User: What surface does this 91-residue minibinder cover on its target, a helix-turn-helix domain-containing protein from Erysipelotrichaceae?

Target sequence: MLTPEEVQNIRFLETDEIAQRLHCDAVRVGWYRKAGLLKYRRLGKHCLTTEEEYAEFVYLTQGMDLSNHDKVRLAGIELKKAHTNQSKSA

Starting binder: GPSREYPAGTILEMIGATVRVLRHERRDIEAEVTFRNARGEERTVTARLRNNRVTFRRGGQVVVKDYADDELVDVMFLAWDVLDFDARLAQ

Co-folded model of the target and the binder:
Amino acid sequence: MLTPEEVQNIRFLETDEIAQRLHCDAVRVGWYRKAGLLKYRRLGKHCLTTEEEYAEFVYLTQGMDLSNHDKVRLAGIELKKAHTNQSKSA
Amino acid sequence: GPSREYPAGTILEMIGATVRVLRHERRDIEAEVTFRNARGEERTVTARLRNNRVTFRRGGQVVVKDYADDELVDVMFLAWDVLDFDARLAQ
């Protein structure tokens, strides 16, 4: 669990760095964000993702088929269904 | 890096929609999105990206979705935006 000071030191990643880490182009990062698989917020003119959110994306998607835009959109739909069920079960 | 631009008349298929590109010049995109609504009825809307903003008319409204300057917006996002709005309209 992060302390208040650790929260204040959260580092953000921009689209280009995420694309570099994933060995993909910015369009694909856009797909992941649009589908809800990669969390982000808009701050000014930029979309920003925390290091923790990036790590969550990597773990979340390990077993997913993200080979094309349809698969990415479907994965996002399935994720939303899973979150709904998890909230009700808790 | 190089953007893929689709010539006018290009048909792109996705689950839930067909996209017919009317114009694609960098970040200025216009396309017809054909989809089925919640009642199974086929509908077509024209969506446009310009000045980082996707717009289309649906459900008696002008729908607007803004994108950041650093987002590379795919032609398919126009269809995603239409499908996402239509799903909410059905609720």

Expert: It covers a helical patch from target A26 to A35, another around H69, D70, R73 and L74, and a strand-and-loop edge from R42 to C47. The binder meets these with M14 and I15, a long loop, and its first helix. All structures and outcomes here are computed, with each effect reflecting how a modelled interface is rated rather than a measurement.

User: Each step alters the template, the best binder so far. What happens with V62T and L72P?

Expert: The pair ranks better and becomes the template. Binder loop position 62 has no lasting target contact with either residue. L72 lies against target A26 and V27, whereas proline meets T15, A26 and G30, and binder D70 gains a hydrogen bond to target H46. Proline may brace the loop against this helix, though neither substitution is tested alone.

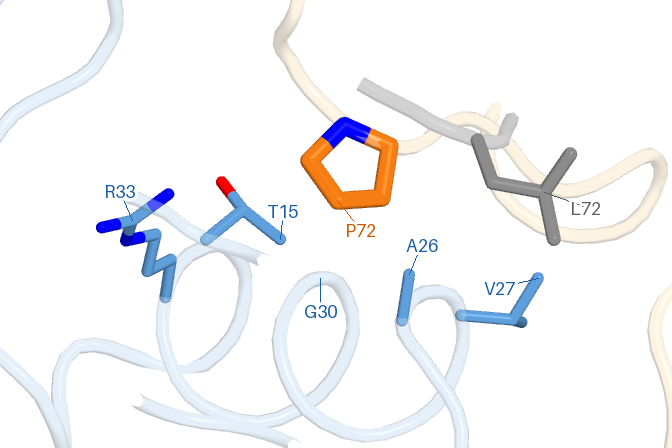
L72P near target T15, A26, V27 and G30, with the old side chain gray, the new one orange and target residues blue. The close-ups each come from a single predicted structure, whose polar contacts are dashed; the description keeps to bonds found in a majority of the models.

User: And I15S?

Expert: Predicted affinity is lower, so I15 stays. Serine keeps this loop residue's backbone hydrogen bond to target D70 but gives up isoleucine's packing against D70 and L74. Binder W80 also loses a hydrogen bond to target H69. A small polar group probably covers the greasy L74 poorly.

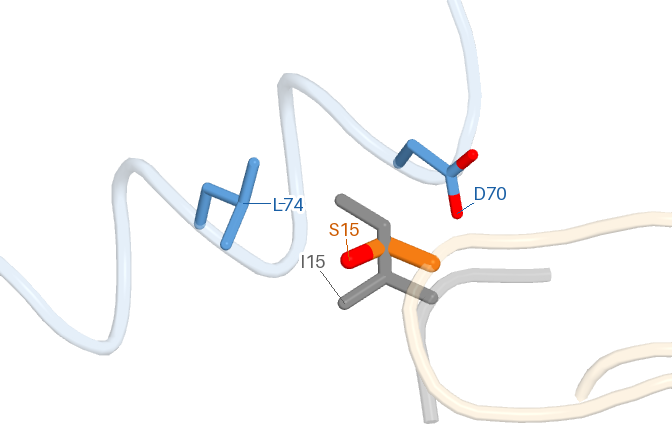
I15S beside target D70 and L74.

User: What does K65P do?

Expert: It comes out ahead in the prediction and is carried forward. The loop lysine sits near target K34, positive against positive, while proline only grazes target R42. Removing that repulsion plausibly helps. Contacts shift elsewhere too: the binder's I15 backbone gains a hydrogen bond to target R73, while its D84 loses a salt bridge to R73 and its D74 a hydrogen bond to W31.

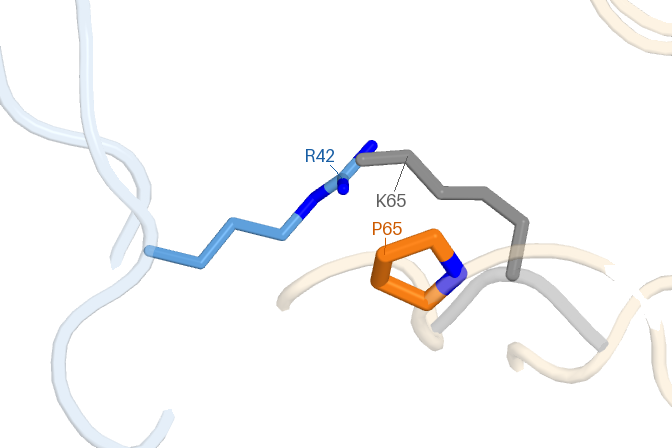
K65P near target R42, with the old binder overlaid on the new pose.

User: How about D69Q with M76R?

Expert: Together they are expected to enhance affinity, and both enter the template. Loop residue 69 still rests on target K45, with a hydrogen bond between their backbones, and helix residue 76 still lies against target H69. Binder P72 regains contact with target G30, and binder D74 recovers its bond to W31. The fit may be subtly better, but the credit cannot be divided.

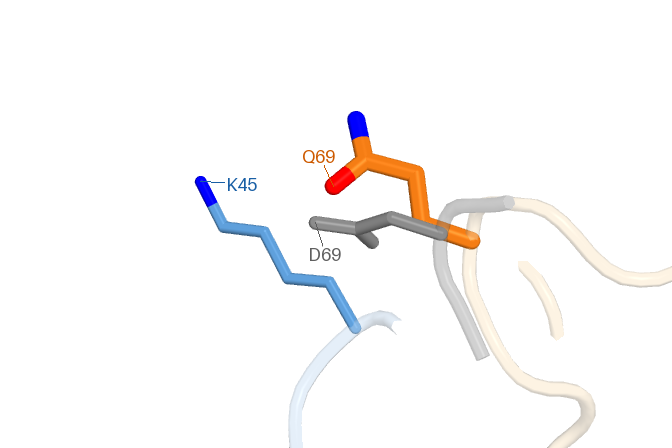
D69Q beside target K45.

User: What about L83N?

Expert: It ranks far worse, and L83 is retained. This helix leucine only brushes target R73, yet with asparagine the model cannot place the binder confidently. So light a contact does not explain the drop. Asparagine favors helices less than leucine does, so the binder's own structure may suffer.

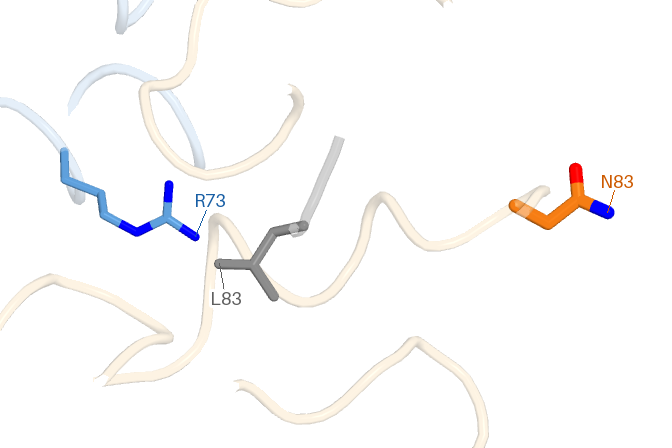
L83N near target R73, with the variant overlaid on the template's pose.

User: And D74E?

Expert: Predicted affinity is much lower, so the aspartate stays. From the binder's loop, D74 nestles against target V27 and hydrogen-bonds to W31. Glutamate leaves no reliable complex to inspect. The charge is the same, which suggests that the extra length is the difficulty.

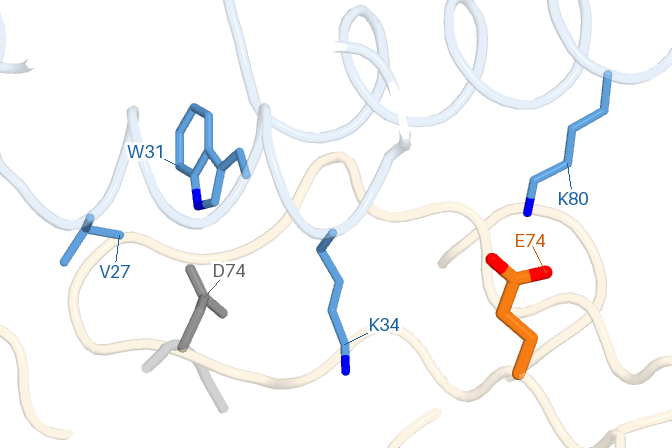
D74E near target V27, W31 and K34, with the variant overlaid on the template's pose.

User: What follows from F77L?

Expert: The variant falls far behind in the prediction and is dropped. Leucine touches the same target residues as the helix phenylalanine: G30, W31 and K34. However, binder Y67 loses its hydrogen bond to K34, and binder M14 leaves target R73. A broad ring probably fills the space over glycine better, helping to seat the rest of the binder.

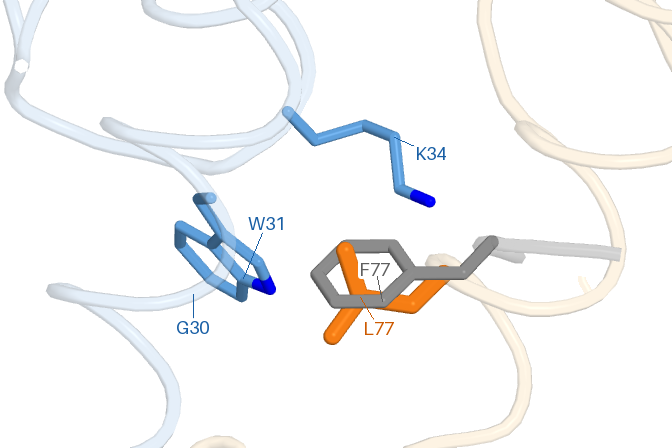
F77L against target G30, W31 and K34.

User: What if R76K comes with L83S?

Expert: That combination ranks far worse and is not kept. In the template, helix residues R76 and L83 lie against target H69 and lightly against R73, respectively; the variant has no dependable placement. Lysine preserves the charge at 76, but serine again puts a small polar residue at 83, so either could be responsible.

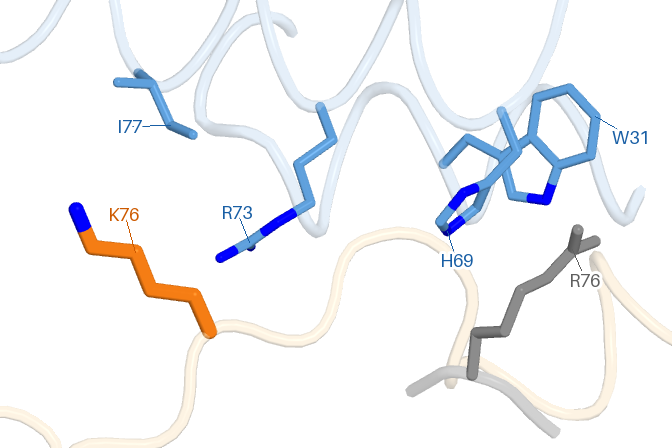
R76K near target W31, H69 and R73, with the variant overlaid on the template's pose.

User: And Q69E?

Expert: Predicted affinity is about the same, and Q69 remains. Glutamate keeps both the packing and the backbone hydrogen bond with target K45. Adding a negative charge beside that lysine brings no evident benefit, which fits a contact made largely through the main chain.

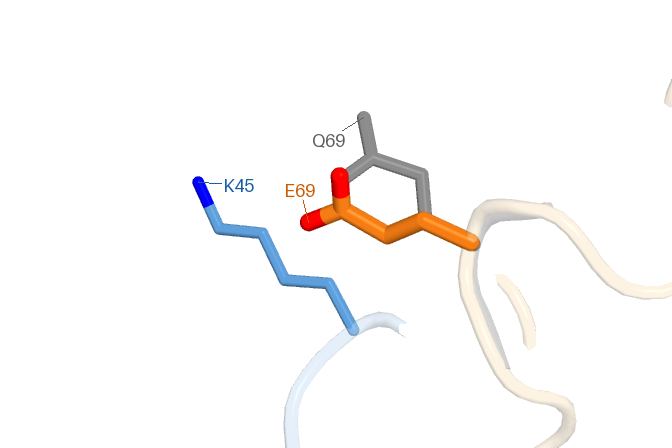
Q69E beside target K45.

User: How does Y67H fare?

Expert: It ranks about level, leaving the template unchanged. The loop tyrosine hydrogen-bonds to target K34, while histidine just skims K34 and R42. Target R73 loses contacts with binder M14 and I15 but gains packing from L83 and a salt bridge from D84. These exchanges may cancel, and the tyrosine's bond appears dispensable.

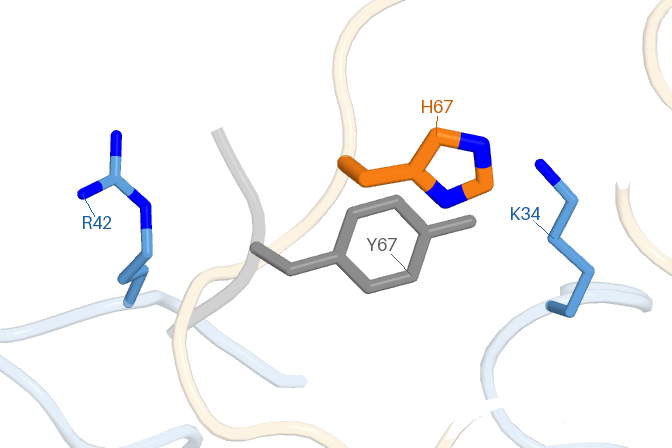
Y67H near target K34 and R42.

User: What about A68G and F77Y?

Expert: The pair is expected to reduce affinity, so neither is adopted. Loop residue A68 sits against target H46 and C47, whereas glycine makes only glancing contacts along that edge. Tyrosine at 77 still lies on target W31 and K34 and adds hydrogen bonding to the backbone of G30 and W31, but binder M14 and I15 lose contacts with R73. A looser loop or the added hydroxyl could be the cost.

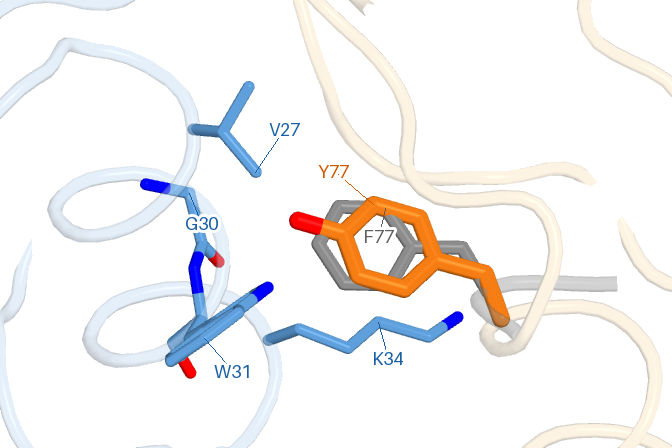
F77Y near target V27, G30, W31 and K34.

User: And R76L?

Expert: It ranks far worse, and R76 stays. The arginine's contact with target H69 gives way to an uncertain binding position. Methionine serves here in earlier templates, so charge alone is an unlikely explanation. A long, flexible side chain may reach H69 better than branched leucine.

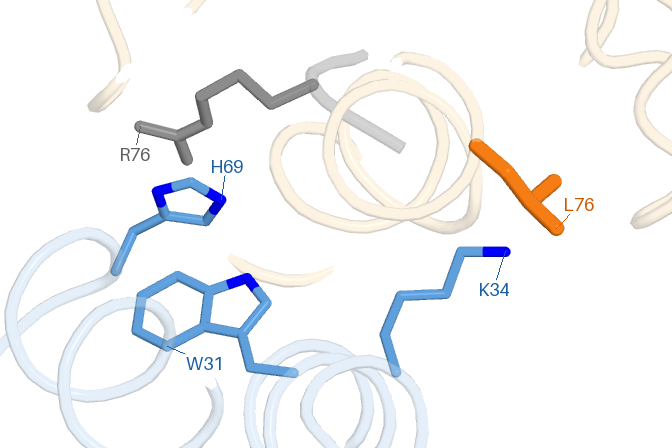
R76L near target W31, K34 and H69, with the variant overlaid on the template's pose.

User: What does D81L do?

Expert: Predicted affinity drops sharply, so the template keeps D81. This helix aspartate forms a salt bridge with target K34, and with leucine no convincing complex emerges. The likely reason is that a hydrocarbon side chain cannot balance the lysine's charge.

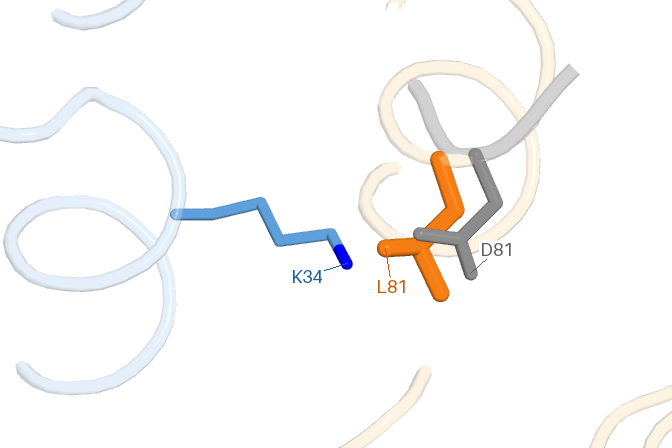
D81L near target K34, with the variant overlaid on the template's pose.

User: How about I15S together with Y67V?

Expert: They come out far behind in the prediction and are discarded. Template I15 lies against target D70, R73 and L74, with a backbone hydrogen bond to R73, and Y67 bonds to K34. The variant cannot be positioned with confidence. I15S alone ranks worse on an earlier template, and losing the ring at 67 may compound that, though valine's share is unknown.

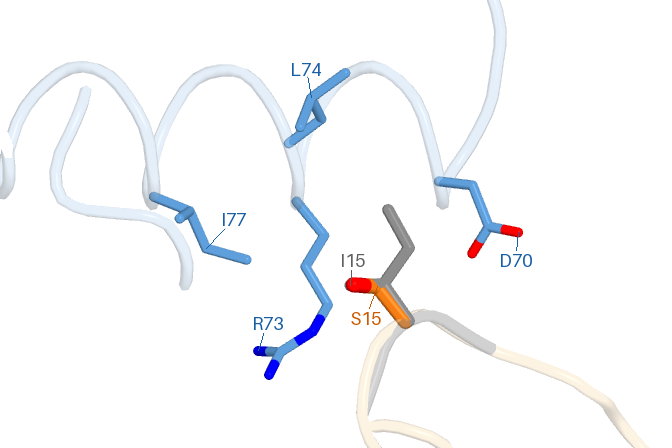
I15S near target D70, R73 and L74, with the variant overlaid on the template's pose.

User: And M14W with L83Y?

Expert: This pair ranks far worse, so the template stands. Strand residue M14 rests on target H69 and R73, and L83 grazes R73 from the helix. With both enlarged, the model finds no trustworthy arrangement. The bulky rings might crowd R73, but their separate effects are unresolved.

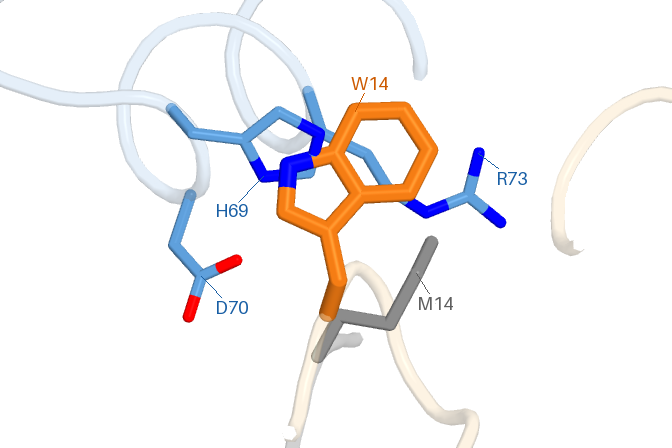
M14W near target H69, D70 and R73, with the variant overlaid on the template's pose.

User: What happens with D81I?

Expert: It is expected to reduce affinity greatly and is set aside. Isoleucine cannot make the aspartate's salt bridge to target K34, and the binder's placement becomes uncertain. Its agreement with D81L points toward the lost charge more than any particular hydrophobic shape.

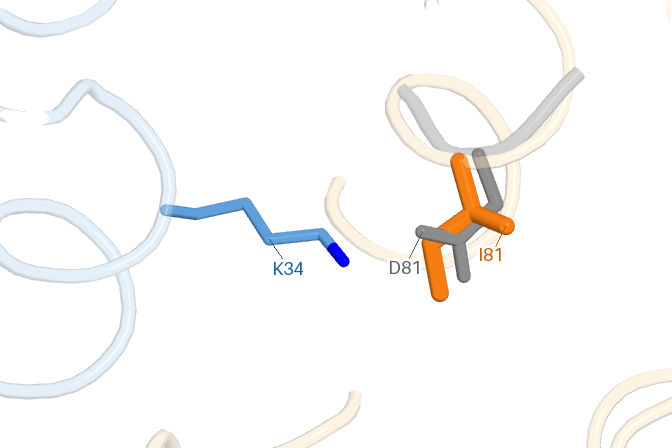
D81I near target K34, with the variant overlaid on the template's pose.

User: And I15V with V73A?

Expert: Predicted affinity is much lower, and neither is carried forward. Both shorten binder loop residues: I15, which covers target D70, R73 and L74, and V73, which lightly touches target V27. No reliable complex results. Thinner packing, at the interface or within the binder, could explain this, but neither substitution is isolated.

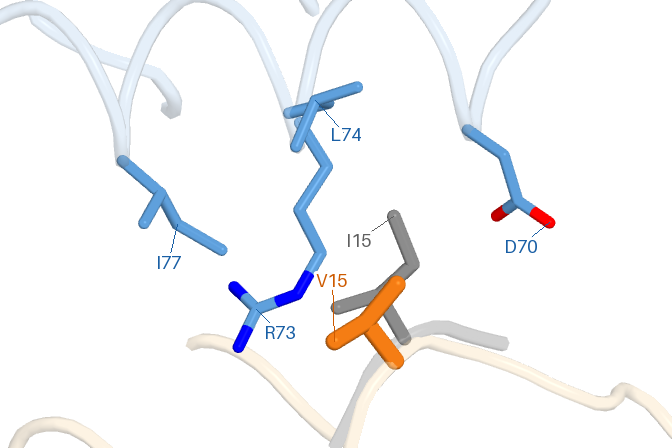
I15V near target D70, R73 and L74, with the variant overlaid on the template's pose.

User: Which design ranks best overall?

Expert: The one carrying V62T, K65P, D69Q, L72P and M76R. It ranks far better than the start, and its interface is predicted with confidence.

Final binder: GPSREYPAGTILEMIGATVRVLRHERRDIEAEVTFRNARGEERTVTARLRNNRVTFRRGGQTVVPDYAQDEPVDVRFLAWDVLDFDARLAQ

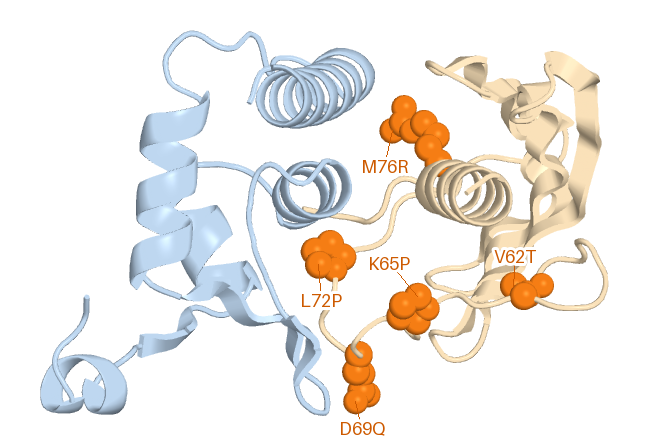
The whole final complex, with the target pale blue, the binder pale orange and side chains that differ from the start as orange spheres.

User: What does this target want from a binder?

Expert: Around target G30, W31 and K34, the predictions favor phenylalanine at binder 77, a short acid at 74 and an acid at 81, with proline rather than lysine at 65. At target H69 to L74, they favor isoleucine at 15 and a long, flexible residue at 76, alongside M14 and W80, although W80 is never varied.

Along target R42 to C47, the modelled loop holds on through backbone hydrogen bonds, A68, D70 and an E71 salt bridge to R42, then meets target A26 and G30 with P72. Position 69 accepts glutamine or glutamate, and 67 tyrosine or histidine.

The predictions argue against serine at 15, glutamate at 74, leucine at 76 or 77, and hydrophobic residues at 81. They also favor keeping L83, however slight its contact with the target looks.